The target is threonine dehydratase from Bacillaceae, possibly a single domain of it.

Target sequence: MEYTLQSIDSAIPCEVTIDDDNGRYMLRNADTSGEVFNSASELTQWVQQHWNEQQFVNPEEFRQLVHHLQEFIEQKKRLT

Starting minibinder sequence: MKRFKFYLFHAGGRYDVNLRANSVSEVREAAIDFAKMIVRRAKENFGIEDLHVKIIIEDVEEGKIKEILDMPIDLN

The predicted pose of the binder on its target:
Amino acid sequence: MEYTLQSIDSAIPCEVTIDDDNGRYMLRNADTSGEVFNSASELTQWVQQHWNEQQFVNPEEFRQLVHHLQEFIEQKKRLT
Amino acid sequence: MKRFKFYLFHAGGRYDVNLRANSVSEVREAAIDFAKMIVRRAKENFGIEDLHVKIIIEDVEEGKIKEILDMPIDLN
Repeated sequence: MEYTLQSIDSAIPCEVTIDDDNGRYMLRNADTSGEVFNSASELTQWVQQHWNEQQFVNPEEFRQLVHHLQEFIEQKKRLT
Repeated sequence: MKRFKFYLFHAGGRYDVNLRANSVSEVREAAIDFAKMIVRRAKENFGIEDLHVKIIIEDVEEGKIKEILDMPIDLN
């Protein structure tokens, strides 16, 4: 799963990659920083703590990202 | 797990990336995967064809550079 969210104040979008098959959970902020996480839960918690829907051109895309991440995490919990 | 940071340098920009891992080897693998994302996007978004990156891996808890990589990225 890959997501690209356009930022209001930067030409560089925020990007999120979820590759559960390879255990890769990573993001790039709209600046020169990034994060690599060990789980989708850690990535989701981080974006909820550090990203604000108002920073994006379309805040609904951020809300949808969070919803999709939470649904993905819940589905994994049900398989265990 | 220990706290690590890597610094990625590419013709399209510079990036500081935080992560937690059990070894420098795990950080190296993650940094190469991150570099693939950056290089692919630089090509797609800005037409930058340079595949070369420099990666500096730091053990944050020790305050020491553990590895330096200087290599092309394979997008295939």

All structures and effects on binding described here are computed predictions rather than measurements.

## Candidate 1: A30E

With A30E, the binder is expected to bind far less tightly than the starting design. A30, in the binder's first helix, only grazes target R24 and V36, and with glutamate the complex cannot be modelled reliably. The site probably lacks room for a larger, charged side chain. The starting design remains the current lead.

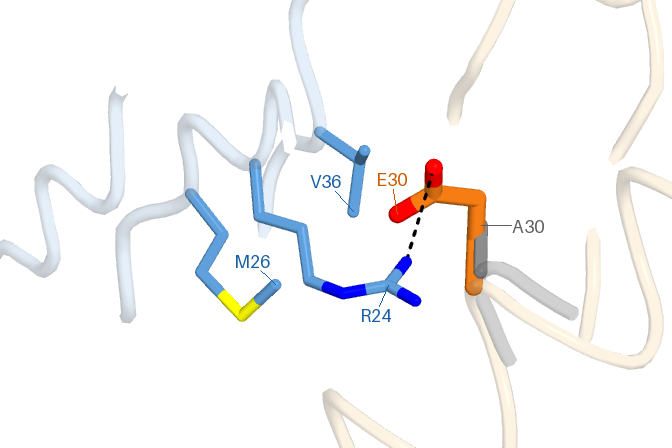
A30E near target R24, M26 and V36, with the old side chain gray, the new one orange and target residues blue. In every panel, a dashed line is a polar contact in that particular model; only those that persist from model to model count as bonds in the text.

## Candidate 2: R20M

The R20M variant, set against the current lead, is predicted to be a roughly equivalent binder and is not retained. At this position on the binder's second strand, arginine and methionine make the same backbone hydrogen bond to target N38, which may explain why the side chain matters little.

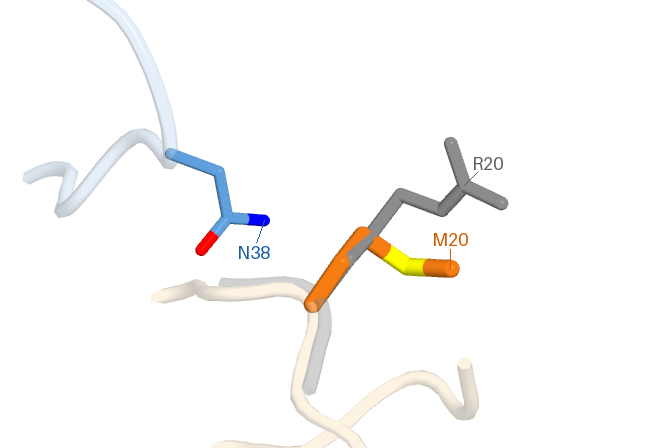
R20M beside target N38.

## Candidate 3: D33E

The computed binding call for D33E is a loss, so aspartate stays. Binder D33, in the first helix, rests against target R24 and forms a salt bridge with it. Glutamate, one methylene longer, keeps both interactions, so the contacts do not explain the result.

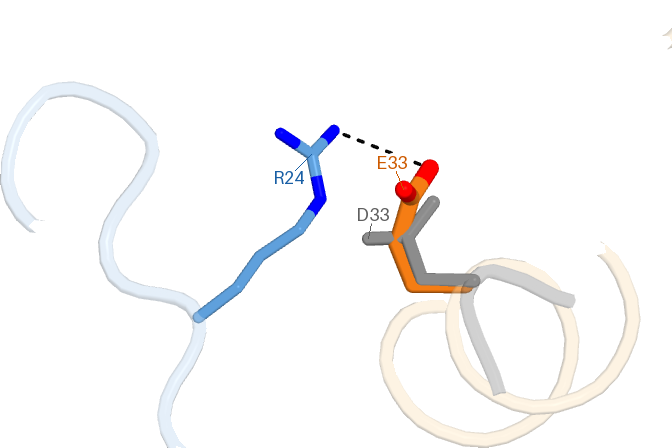
D33E beside target R24.

## Candidate 4: R14S+D33Q

R14S+D33Q gives a worse predicted binder and is set aside. Position 14, on the binder's second strand, brushes target T32 with either side chain. Neutral Q33 loses the salt bridge and packing with target R24, and binder Y15 loses its hydrogen bond to target R28. The missing charge pair is a plausible cause, although neither mutation is tested alone.

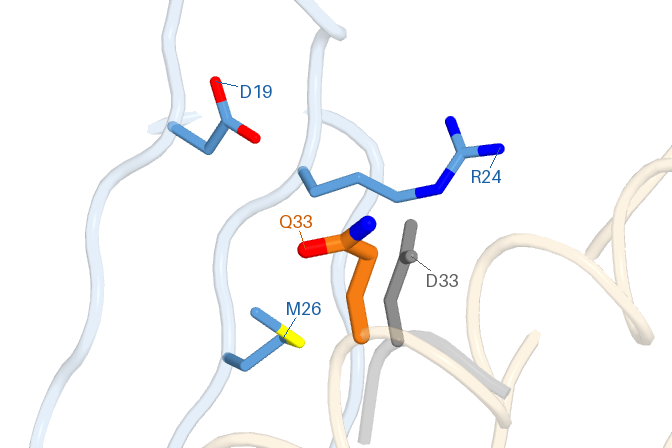
D33Q with target D19, R24 and M26.

## Candidate 5: F34Y

With F34Y, the binder is expected to bind more tightly, and this candidate becomes the current lead. Binder F34, in the first helix, lies against target M26 and G34. Tyrosine contacts target M26, L27 and V36 and hydrogen-bonds to the L27 backbone. Its added hydroxyl probably anchors the ring by finding a polar partner within the target's sheet.

The binder's second strand also adjusts: R14 gains a backbone hydrogen bond to target T32, while D16 loses its own to T32 and Y15 loses its bond to target R28.

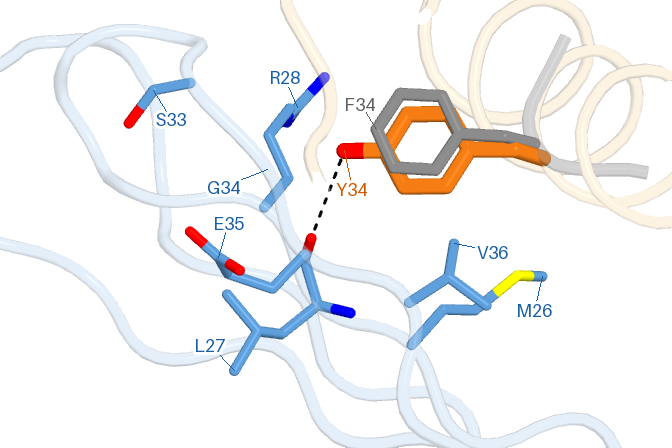
F34Y among target M26, L27, R28, G34 and V36.

## Candidate 6: Y15F+D33E

Set against the current lead, the Y15F+D33E variant is predicted to be a far weaker binder and is dropped. On the binder's second strand, F15 preserves tyrosine's packing against target R28 and T32. Binder E33 still touches target R24 but forms no salt bridge here. Since D33E is unfavorable alone, it probably contributes, while the share of Y15F is unknown.

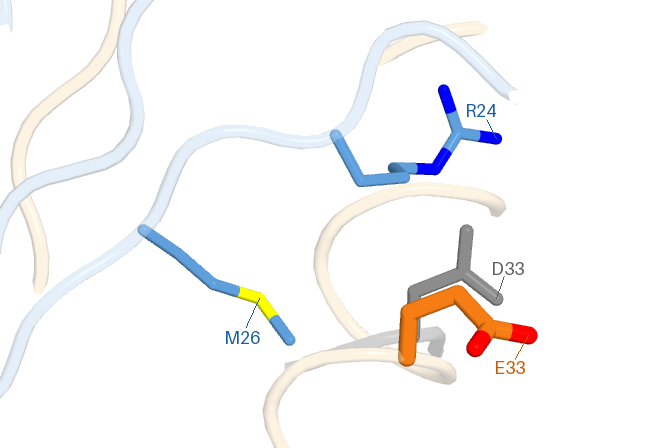
D33E with target R24 and M26.

## Candidate 7: R41S

The computed binding call for R41S is a gain, and the mutation joins F34Y in the current lead. Binder R41, in the first helix, forms salt bridges with target E2 and E15. Serine gives these up but stays against E15 and hydrogen-bonds to both it and target R28.

Binder M37, I38 and F46 gain packing with target E15, R28 and I12, respectively. The smaller residue may let the helix settle more closely, outweighing salt bridges that are often worth little when exposed to water.

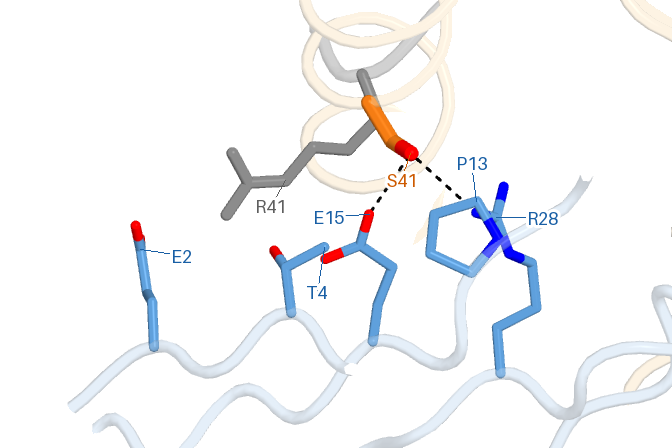
R41S with target E2, T4, P13, E15 and R28.

## Candidate 8: Y34H+M37W

Y34H+M37W yields a far worse binder in the prediction and is discarded. In the current lead, Y34 bonds to the backbone of target L27, and its helical neighbor M37 lies against target E15 and M26. The variant has no dependable binding arrangement. Histidine may fall short of that backbone and tryptophan may crowd the site, but their effects cannot be separated.

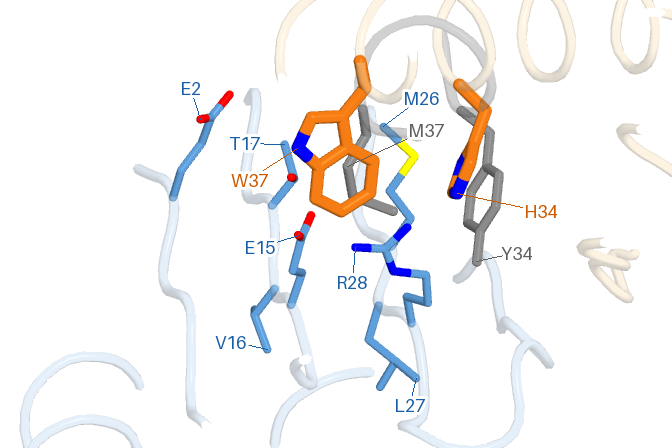
Y34H and M37W near target E15, M26, L27 and R28.

## Candidate 9: N18R+E29Q

With N18R+E29Q, the binder is expected to bind about as tightly as the current lead, which stands. On the binder's second strand, R18 replaces asparagine's hydrogen bond to target E35 with a salt bridge and keeps the backbone pairing with target G34 and V36. Helix position 29 only skims target R24, before and after. The preserved strand pairing seems to matter more than the added charge pair.

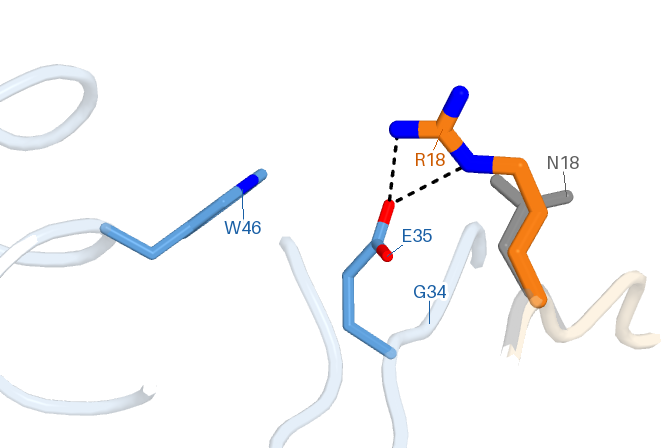
N18R with target G34, E35 and W46.

## Candidate 10: Y34F+D74E

The Y34F+D74E variant is modelled as a far weaker binder than the current lead and is not kept. Phenylalanine loses the packing and hydrogen bond with target L27, and the binder's strand returns to its starting hydrogen bonds. Binder N18 and M37 also lose packing with target E35 and E15, respectively. Loop position 74 makes no persistent target contact in either form, so the missing hydroxyl is the likelier cause.

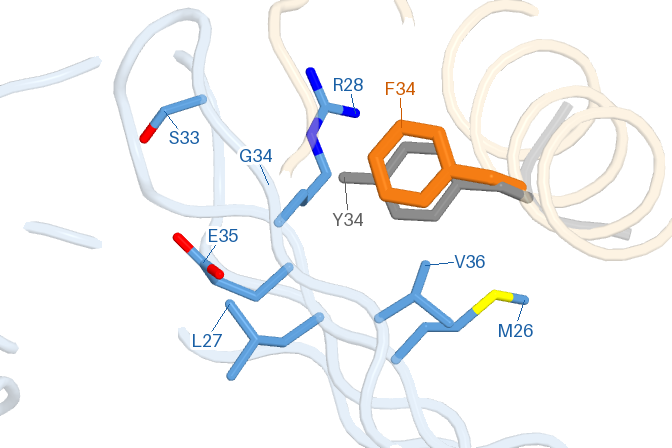
Y34F among target M26, L27, R28, G34 and V36.

## Candidate 11: Y34G+I38Y

The computed binding call for Y34G+I38Y is a large loss, leaving the current lead in place. The mutations remove the binder's ring from target M26 and L27 and enlarge the helix residue that meets target R28. No reliable complex emerges, suggesting that a tyrosine one turn along cannot replace Y34. Glycine may also destabilize the helix.

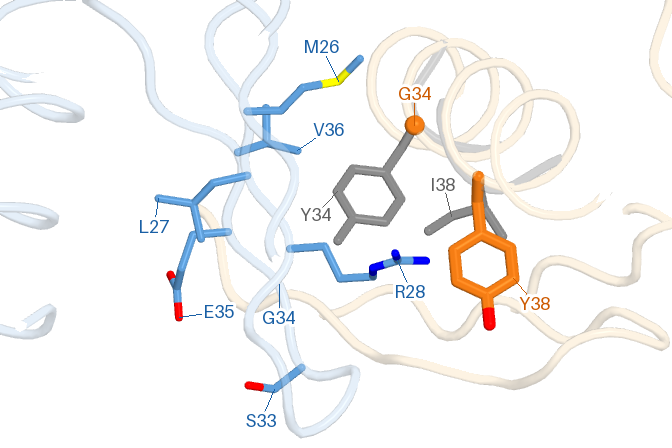
Y34G+I38Y laid onto the earlier design's pose, near target M26, L27, R28 and G34.

## Candidate 12: F46Y

F46Y makes a worse predicted binder, so phenylalanine stays. Binder F46, further along the first helix, sits against target I12, whereas tyrosine trades that contact for a hydrogen bond to the backbone of target A11. At this target loop, nonpolar packing appears to be worth more than the new bond.

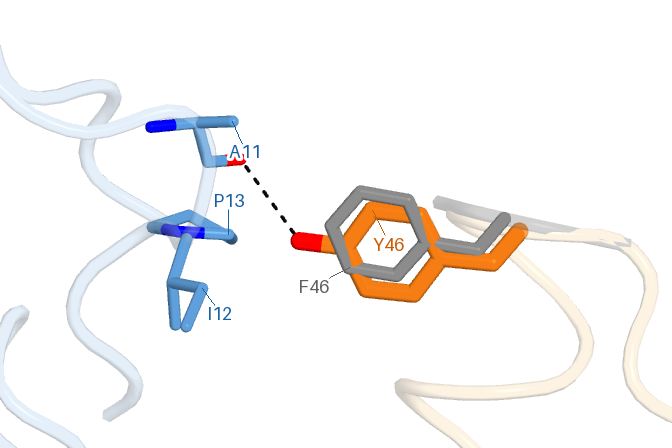
F46Y beside target A11, I12 and P13.

## Candidate 13: M37G

With M37G, the binder is expected to bind far less tightly, and methionine is retained. Glycine loses the contacts with target E15 and M26. Binder Y34 also loses packing with target L27, while S41 loses its packing and N45 its hydrogen bond with target E15. Binder E29 gains a salt bridge to target R24, but D33 approaches the like-charged target D19. Methionine probably both fills space and steadies the helix.

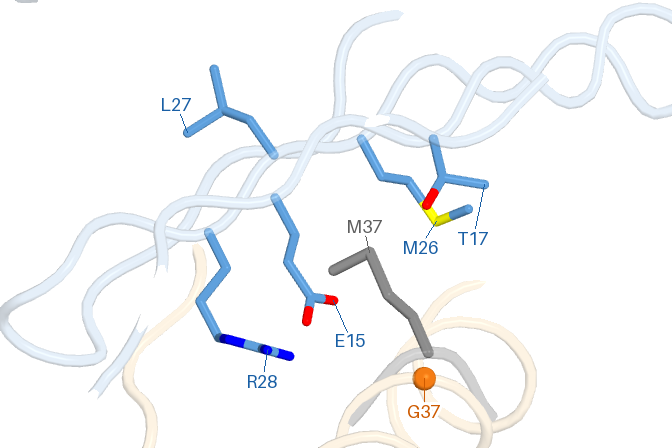
M37G with target E15, T17, M26, L27 and R28.

## Candidate 14: Y34F+N45L

The Y34F+N45L variant, set against the current lead, is a weaker binder by prediction and is not adopted. Binder F34 again loses the bond to target L27. In the same helix, L45 keeps asparagine's contact with target P13, but its side chain cannot hydrogen-bond to target E15. Either loss could contribute, and a new salt bridge from binder R20 to target E42 apparently does not make up the difference.

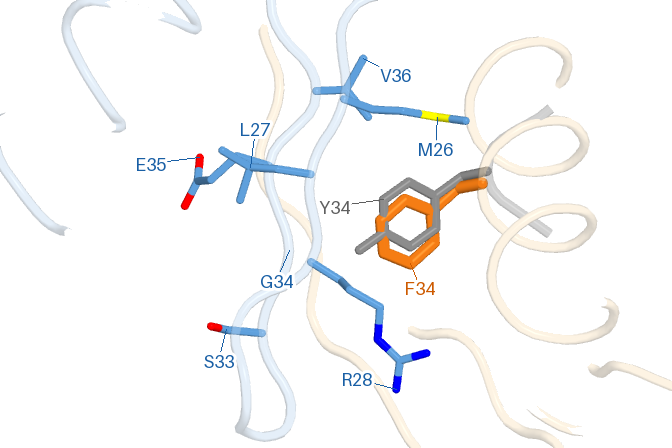
Y34F with target M26, L27, R28 and G34.

## Candidate 15: N18M+Y34Q

The computed binding call for N18M+Y34Q is a large loss, and neither mutation is carried forward. Binder N18 and Y34 hydrogen-bond to target E35 and L27, respectively, but the variant cannot be placed with confidence, so its contacts are unknown. Because position 18 accepts arginine, removal of the aromatic ring is the more suspect change, though it is not isolated.

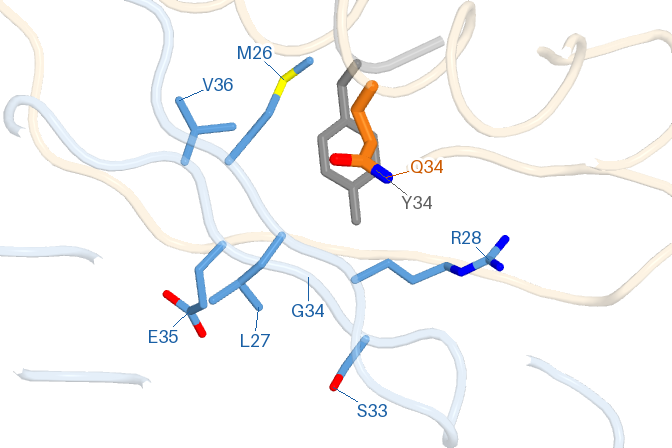
Y34Q near target M26, L27, R28, G34 and V36.

## Candidate 16: G13I+E44R

G13I+E44R produces a better predicted binder and becomes the current lead. Neither original residue has a lasting target contact. I13, on the binder's second strand, lightly touches target T32, and R44, in the first helix, grazes target T4 and E15. Binder F6 gains packing with target V36. Isoleucine may stabilize the strand and arginine may suit the acidic surface nearby, but these sparse contacts do not establish which mutation helps.

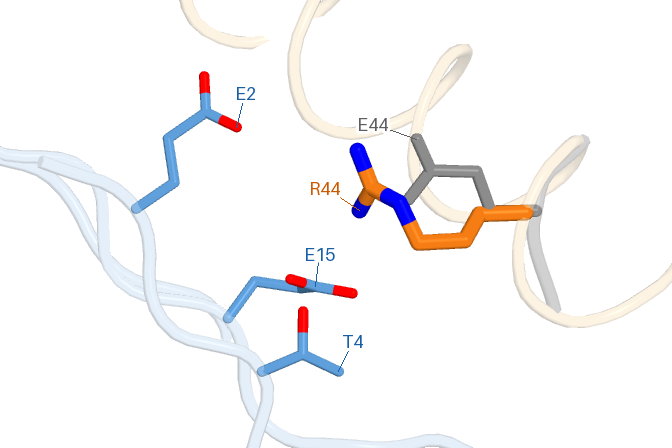
E44R with target E2, T4 and E15.

## What the predictions favor

The best design overall carries G13I+F34Y+R41S+E44R. It is predicted to bind far better than the starting design, with a confidently modelled interface.

Final sequence: MKRFKFYLFHAGIRYDVNLRANSVSEVREAAIDYAKMIVRSAKRNFGIEDLHVKIIIEDVEEGKIKEILDMPIDLN

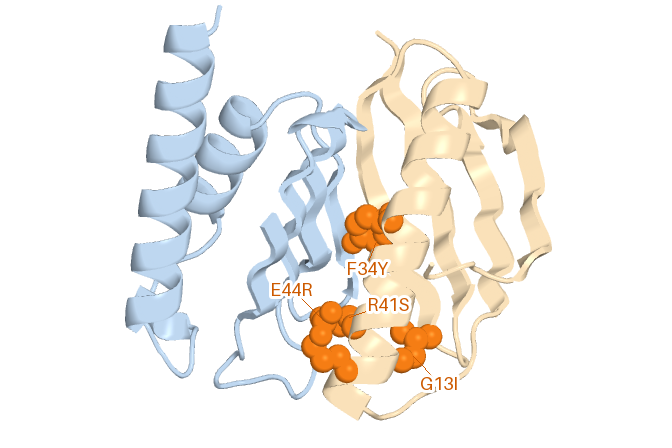
The final complex, with the target pale blue, the binder pale orange and side chains that differ from the start shown as orange spheres.

The predictions favor a binder that meets this target with a strand and a helix. Binder D16 and N18 pair through their backbones with the target strand at G34 and V36, while Y15, V17, L19 and F6 supply packing. Binder positions 18 and 20 tolerate some side-chain change where the backbone bonds persist.

On the helix, the preferred residues are tyrosine at 34 to reach the backbone of target L27, methionine at 37 to cover target M26, and aspartate at 33 to pair with target R24. A small polar serine at 41 and asparagine at 45 engage target E15, and phenylalanine at 46 meets target I12 and P13. Isoleucine at 13 and arginine at 44 are supported only as a pair.

The predictions argue against glutamate at binder position 30, a longer or neutral residue at 33, loss of the ring or hydroxyl at 34, and glycine at 37. An added hydroxyl is favored where its hydrogen bond accompanies packing, as at 34, and disfavored where it replaces packing, as at 46.